# Nanobody mutations against Hymenobacter ClpC

The target is the ATP-dependent Clp protease ATP-binding subunit ClpC from Hymenobacter.

Target sequence: MFSFFRKKRPTPLVFSSGLLQVISTSRIEALRLDNDFVAVPHVVLAMLREEDTTVVPALEQLLVSPLLFEYRLASEVAGIRLTNKRPSPTARLPLTIELEDMIRQSYEVAALLEAPEVEALHVLLPMLRQTDSTAALAASEFGLTHNVLVEWLRREGA

Starting nanobody, numbered sequentially along the chain: QVQLQESGGGLVQAGGSLRLSCAASGSNLKLDPMGWYRQAPGKQRELVAVIHEKETFYADSVKGRFTISRDNAKNTVYLQMDSLRPEDTAVYYCNAKPSSRDGRIYWGQGTQVTVSS

Folding the sequences together gives this model.
Amino acid sequence: MFSFFRKKRPTPLVFSSGLLQVISTSRIEALRLDNDFVAVPHVVLAMLREEDTTVVPALEQLLVSPLLFEYRLASEVAGIRLTNKRPSPTARLPLTIELEDMIRQSYEVAALLEAPEVEALHVLLPMLRQTDSTAALAASEFGLTHNVLVEWLRREGA
Amino acid sequence: QVQLQESGGGLVQAGGSLRLSCAASGSNLKLDPMGWYRQAPGKQRELVAVIHEKETFYADSVKGRFTISRDNAKNTVYLQMDSLRPEDTAVYYCNAKPSSRDGRIYWGQGTQVTVSS
Repeated sequence: MFSFFRKKRPTPLVFSSGLLQVISTSRIEALRLDNDFVAVPHVVLAMLREEDTTVVPALEQLLVSPLLFEYRLASEVAGIRLTNKRPSPTARLPLTIELEDMIRQSYEVAALLEAPEVEALHVLLPMLRQTDSTAALAASEFGLTHNVLVEWLRREGA
Repeated sequence: QVQLQESGGGLVQAGGSLRLSCAASGSNLKLDPMGWYRQAPGKQRELVAVIHEKETFYADSVKGRFTISRDNAKNTVYLQMDSLRPEDTAVYYCNAKPSSRDGRIYWGQGTQVTVSS
């Protein structure tokens, strides 16, 4: 083995299969709510719909009234359209700037936590950290904040 | 096809009470959940209260002062607002979802509530 390869750069992180499914389902949630974009509420709804194993135990234990929380998120976006044109069922939908930022931060969070892949949990954490966002405000109304989630994760040994 | 109409808004002095109603028409669909939102000038629309089956949820700012209830036979949701404050001044909107899986959420046109000091 050649010793001049003593420092190996980290392998780029990829989305887990669970997170890929959440992202795919978030588009379906957007279309169901008659939206022509994907936003943070759609991704959280998708986490719940897919029963994502990295976040659903936390959401179900920490939220006050999880079913009403889903309705609260859906109510935030339902029927809002950026254009007058109904999107094709197969077209990709644009992401909001806020969601793009959360996805970008998810790679940093996964790397900080030394995770092998980016999971839905790593997207949820920065979503809650952005406390003035609609999704973080909705979550805090139902008892879930960034601090509450971090403490829960510490207890669970994640 | 479902139309929601709010009523019961108006002008009231601080400490007073109002009862809002939101009646659904245009369908026999069971509506569950149903909720109340409000929007003050220059602010984002915020949750006030929501009801689904036997469960209710209230924003912290209204807990203990507001009570959501509904009459399933009339497809009507109510918001009893007591101990009103000037900060409660807003347009109040109801929304509702059919209990079926179509996912569509219907919104009312809103009713103005103004609380004077």

All structures and binding effects here are computational predictions, not experimental measurements.

## 1. F57N

Is the nanobody mutation F57N an upgrade over the starting sequence?

Prediction: No, it is a large downgrade. In CDR2, F57 rests against target E141 and F142, but with asparagine the complex cannot be modelled confidently. A small polar amide probably cannot replace the ring's broad contact surface.

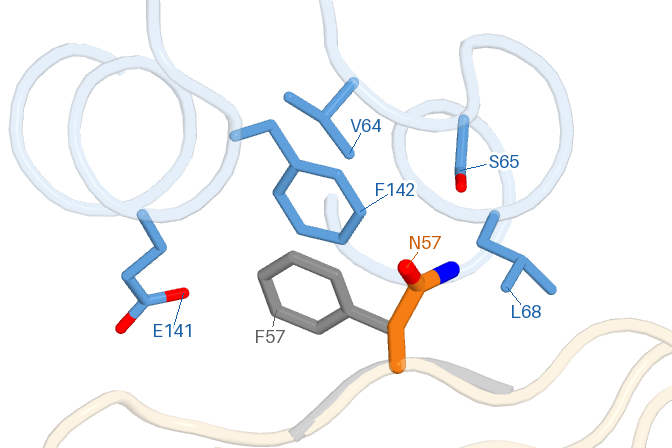
F57N overlaid on the parent's pose, with the old side chain gray, the new one orange, and target residues, including E141 and F142, blue. In every panel, a dashed line is a polar contact in that particular model; the text goes by what most predictions agree on, which may be fewer bonds.

## 2. P33E and N95Q

How do P33E and N95Q alter the interaction with the target?

Prediction: It is greatly diminished, and no reliable pose emerges. The binder's P33, in CDR1, lies against target Y71, while N95, in CDR3, hydrogen-bonds to target Y71 and S75. A charge beside the aromatic ring could be costly, as could a longer amide, but the two effects cannot be separated.

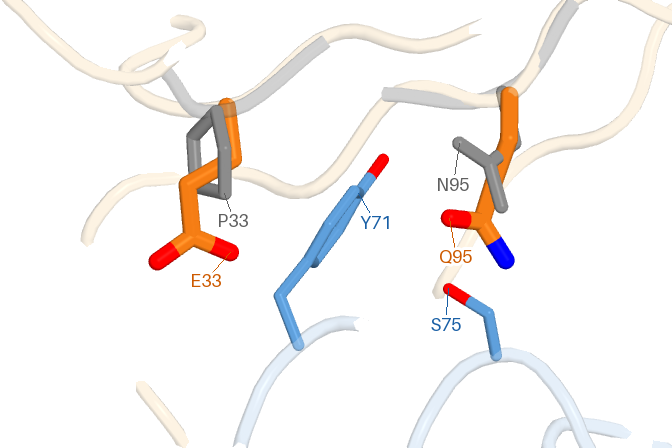
P33E and N95Q overlaid on the parent's pose, with target Y71 and S75.

## 3. V50G and F57Y

Do V50G and F57Y reduce the binder's hold on the target?

Prediction: Yes, the hold is sharply reduced, and the binder's placement becomes uncertain. In CDR2, V50 covers target L68 and Y71, and F57 meets target E141 and F142. Glycine removes hydrophobic bulk and tyrosine adds a hydroxyl that needs room. Either may be responsible.

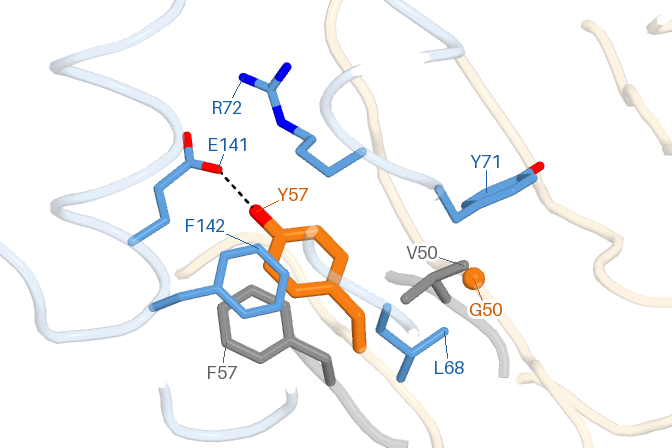
V50G and F57Y with target L68, Y71, R72, E141 and F142.

## 4. N95D

Is N95D an upgrade over the parent sequence?

Prediction: No, it is a downgrade, with no dependable pose. Aspartate keeps asparagine's shape but is charged, and its side chain cannot donate a hydrogen bond. That likely suits the site at target Y71 and S75 less well.

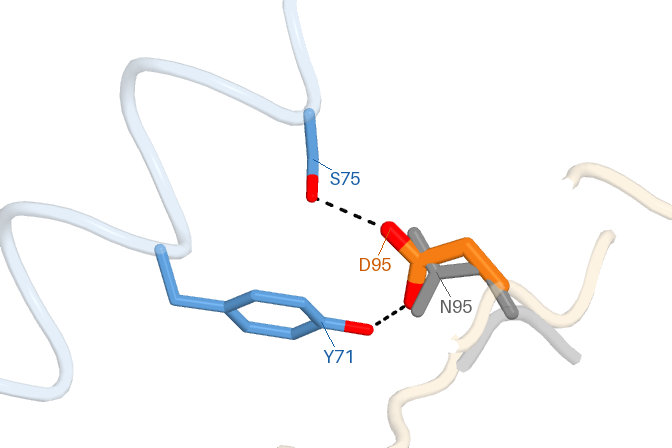
N95D with target Y71 and S75.

## 5. P33I and F57H

How do P33I and F57H alter the interaction?

Prediction: It is enhanced. The binder's I33 touches target Y71, as proline did. H57 keeps a ring against target F142 and adds a hydrogen bond to the backbone of target E141. Elsewhere, binder H52 loses contact with target L68, and binder A96 loses its backbone hydrogen bond to target Y71.

A ring that also hydrogen-bonds plausibly suits this partly polar patch, though neither mutation can be credited alone. Both enter the parent sequence.

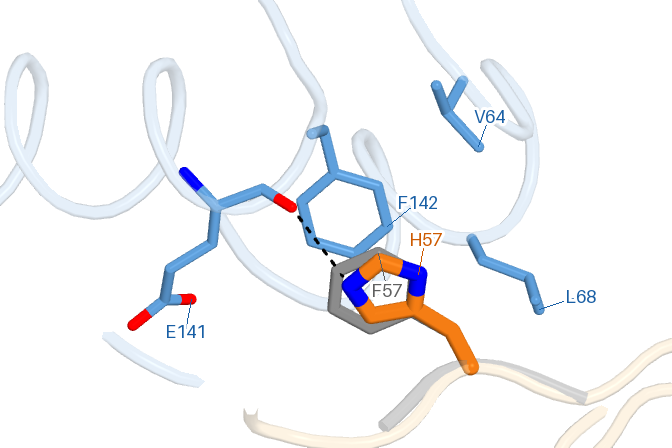
F57H with target V64, L68, E141 and F142.

## 6. N95T

Does N95T loosen the binder's hold?

Prediction: Yes, severely, and the model finds no convincing pose. Threonine can hydrogen-bond, but it is shorter and branches near the backbone, so it probably cannot reproduce asparagine's bridge between target Y71 and S75.

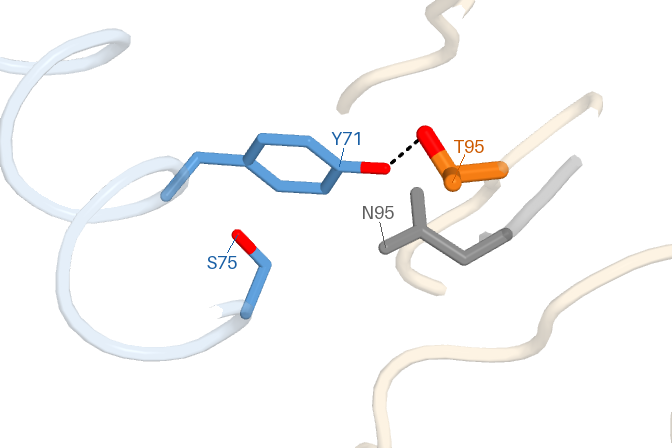
N95T with target Y71 and S75.

## 7. G103Y

Is G103Y an upgrade over the parent sequence?

Prediction: Yes, a large one. G103, in CDR3, only grazes target R32 and L33, whereas tyrosine packs against both. In the framework, Y37 gains a hydrogen bond to target Y71 and L47 gains a backbone hydrogen bond to target E141, although binder K97 loses its packing against target Y71.

The ring appears to fill space that glycine leaves empty, against a leucine and an arginine that both offer nonpolar surface. G103Y joins the parent sequence.

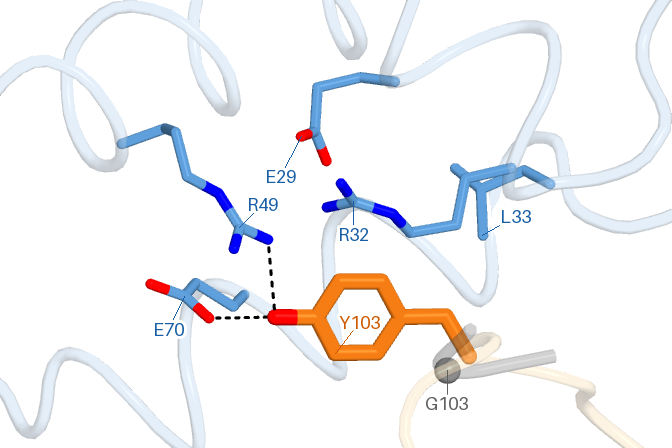
G103Y with target E29, R32, L33, R49 and E70.

## 8. I105V

How does I105V alter the interaction?

Prediction: It is greatly diminished. I105, in CDR3, nestles against target Y71 and A78, while the valine design has no trustworthy pose. Losing a single carbon may be enough to loosen a close hydrophobic fit.

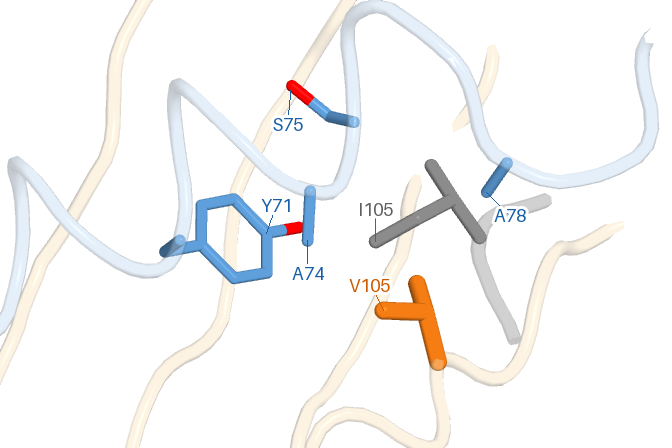
I105V with target Y71, A74, S75 and A78.

## 9. R101P

Does R101P reduce the binder's hold?

Prediction: Yes, the hold is much weaker and the pose is unresolved. R101, in CDR3, has no lasting contact with the target, so contacts do not explain this. Proline restricts the backbone and may distort the loop carrying Y103 and I105.

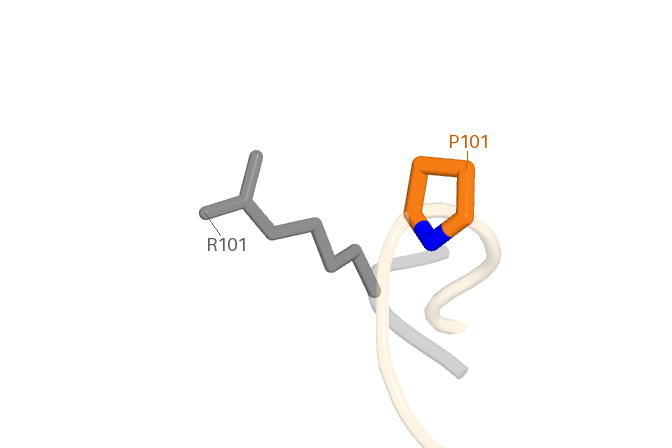
R101P, with no target residue close enough to be drawn.

## 10. I33A and H52Y

Are I33A and H52Y together an upgrade?

Prediction: No, they are a large downgrade, leaving no confident placement. In the current parent sequence, I33 contacts target L67, L68 and Y71, and H52, in CDR2, touches target L67. Alanine may leave a gap, or tyrosine may crowd the site.

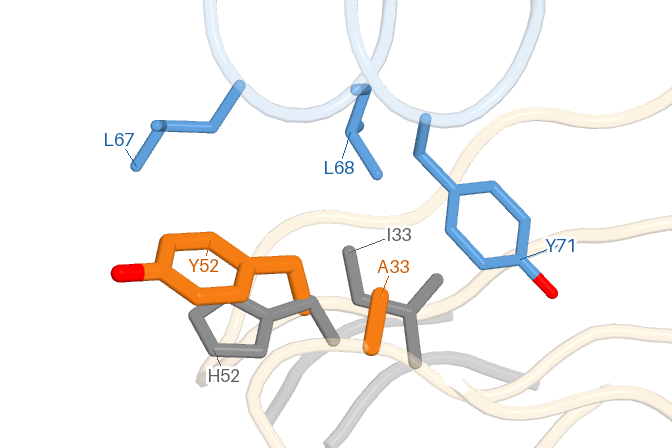
I33A and H52Y with target L67, L68 and Y71.

## 11. H52Y and Y103G

How do H52Y and Y103G alter the interaction?

Prediction: It is greatly diminished. Y52 still touches target L67, but G103 gives up the packing against target R32 and L33 and merely brushes R32. The hydrogen bonds from binder Y37 to target Y71 and from binder L47 to target E141 disappear, while Y37 packs against target S75 and binder K97 against target Y71.

This largely reverses the changes of design 7, which points to the missing ring at 103. The effect of H52Y alone is unknown.

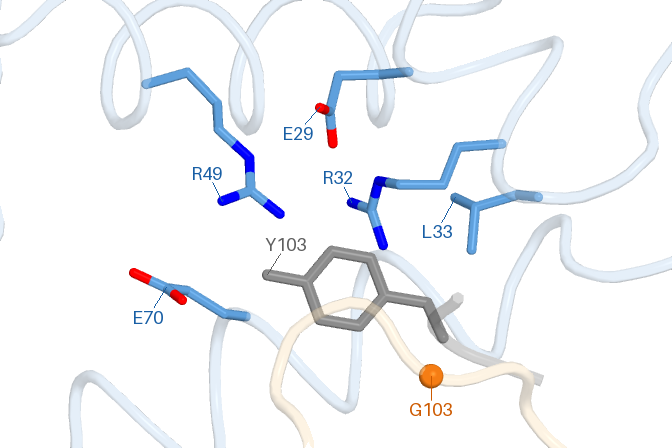
Y103G with target E29, R32, L33, R49 and E70.

## 12. S99R

Does S99R weaken the binder's hold?

Prediction: No, the hold becomes firmer. Neither serine nor arginine at this CDR3 position touches the target consistently, but binder I105 gains contact with target S75. The benefit may be indirect, through loop shape or overall charge, and the contacts do not settle which. S99R is carried into the parent sequence.

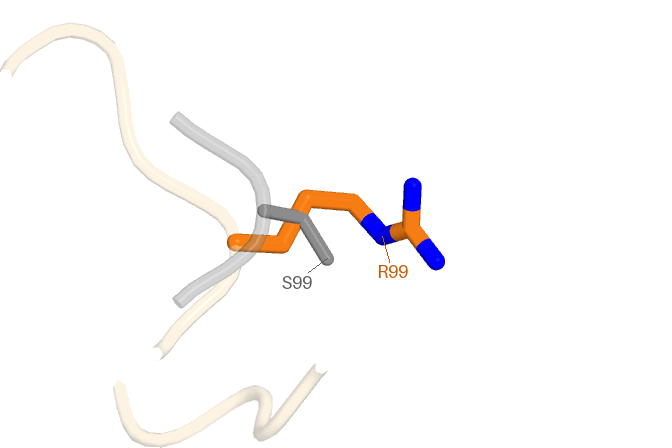
S99R, with no target residue near enough to be drawn.

## 13. I105V

With R99 in place, is I105V an upgrade?

Prediction: No, it is again a large downgrade without a reliable pose. I105 now fits against target Y71, A74, S75 and A78. The same result in two backgrounds suggests that this patch needs isoleucine's extra reach.

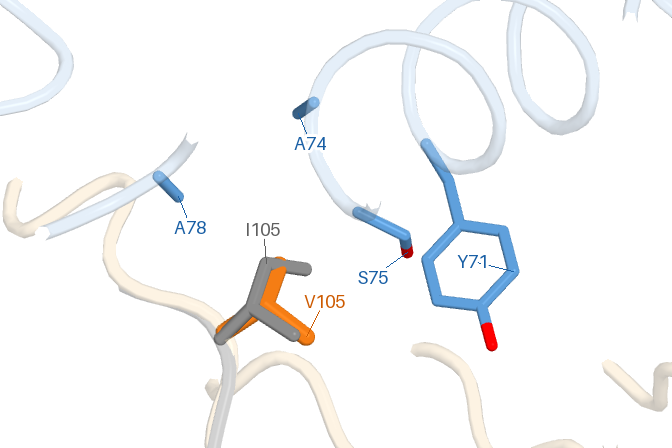
I105V overlaid on the parent's pose, with target Y71, A74, S75 and A78.

## 14. Y103G

How does Y103G alone alter the interaction?

Prediction: It is greatly diminished. Y103 now lies against target L33, E70 and A74, whereas glycine scarcely reaches target R32 and L33. Framework Q44 also loses contact with target L137, and a new salt bridge from binder R104 to target D34 does not compensate. Removing the ring is thus sufficient for a large predicted loss.

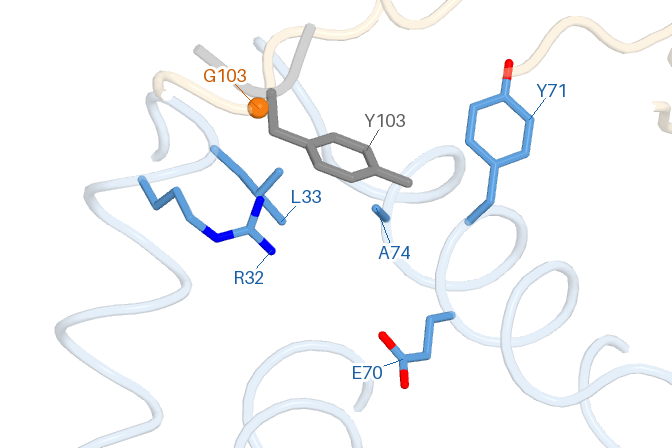
Y103G with target R32, L33, E70, Y71 and A74.

## 15. R101P

With R99 in place, does R101P reduce the hold?

Prediction: Yes, drastically, and the pose is again uncertain. R101 still makes no persistent target contact, so the likelier cost lies in the shape of CDR3 or the loss of a positive charge.

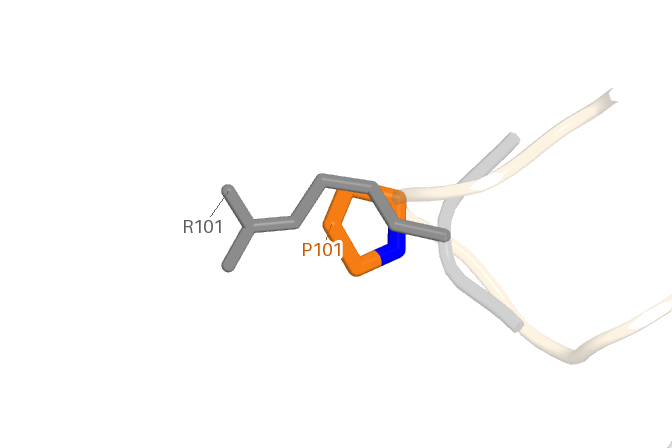
R101P, with no target residue within drawing range.

## 16. H57R

Is H57R an upgrade over the parent sequence?

Prediction: No, it is a large downgrade, and no clear pose is found. H57 hydrogen-bonds to the backbone of target E141 and packs against target F142. Arginine could in principle pair with the glutamate, but together with F57N this result suggests that the site prefers a compact ring.

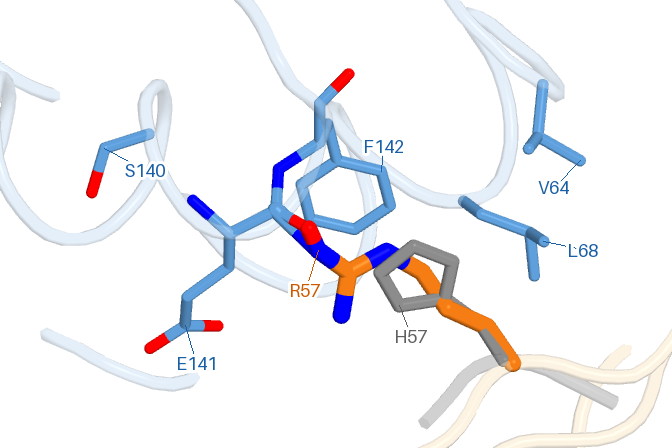
H57R with target V64, L68, S140, E141 and F142.

## 17. L29V and K97Y

How do L29V and K97Y alter the interaction?

Prediction: Its strength is about the same, although the pose shifts. Position 29, in CDR1, makes no steady contact as leucine or valine. In CDR3, K97 only skims target Y71, whereas Y97 hydrogen-bonds to target R32, R49 and E70 and packs against target R32, E70, Y71 and A74. Binder R99 reaches target L67 and forms a backbone hydrogen bond with target R49, but this brings their positive charges close together.

Meanwhile, binder Y37 loses its contact with target R72 and its hydrogen bond to target S75, and binder Q44 loses its bond to the backbone of target D132. Gains and losses seem to cancel, and neither mutation is kept.

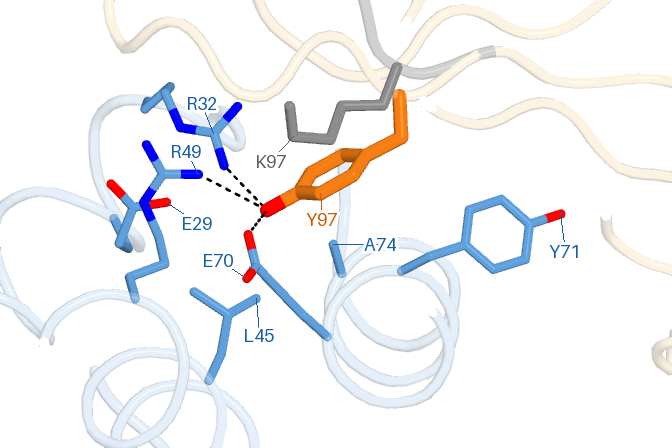
K97Y with the parent overlaid on the new pose, showing target residues including R32, R49, E70 and Y71.

## What this target wants from a binder

The best design overall is design 12, carrying P33I, F57H, S99R and G103Y. It is predicted to bind far better than the starting nanobody, with a confidently modelled interface.

Final sequence: QVQLQESGGGLVQAGGSLRLSCAASGSNLKLDIMGWYRQAPGKQRELVAVIHEKETHYADSVKGRFTISRDNAKNTVYLQMDSLRPEDTAVYYCNAKPRSRDYRIYWGQGTQVTVSS

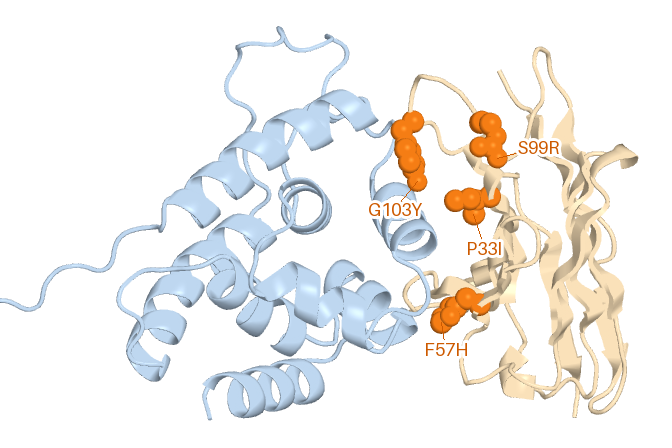
The whole final complex, with the target pale blue, the binder pale orange, and side chains that differ from the start as orange spheres.

The predictions favor a binder that surrounds the target helix bearing Y71. Hydrophobic I33, V50 and I105 pack against that tyrosine, while N95 and Y37 hydrogen-bond to it and to target S75. Asparagine at 95 and isoleucine at 105 are preferred even over close chemical relatives.

Around this center, they favor a large aromatic residue at 103 against target L33, E70 and A74, and a compact ring at 57, where histidine meets target F142 and the E141 backbone. Arginine at 99 helps without steady contact. Framework Q44, L47 and W107 also touch the target, though their importance is untested.

The predictions argue against glycine at 103, valine at 105, aspartate or threonine at 95, asparagine or arginine at 57, and proline at 101. Shrinking positions 33 or 50 is suspect, but occurs only alongside other mutations. Finally, new contacts may bring no predicted gain when they displace existing ones.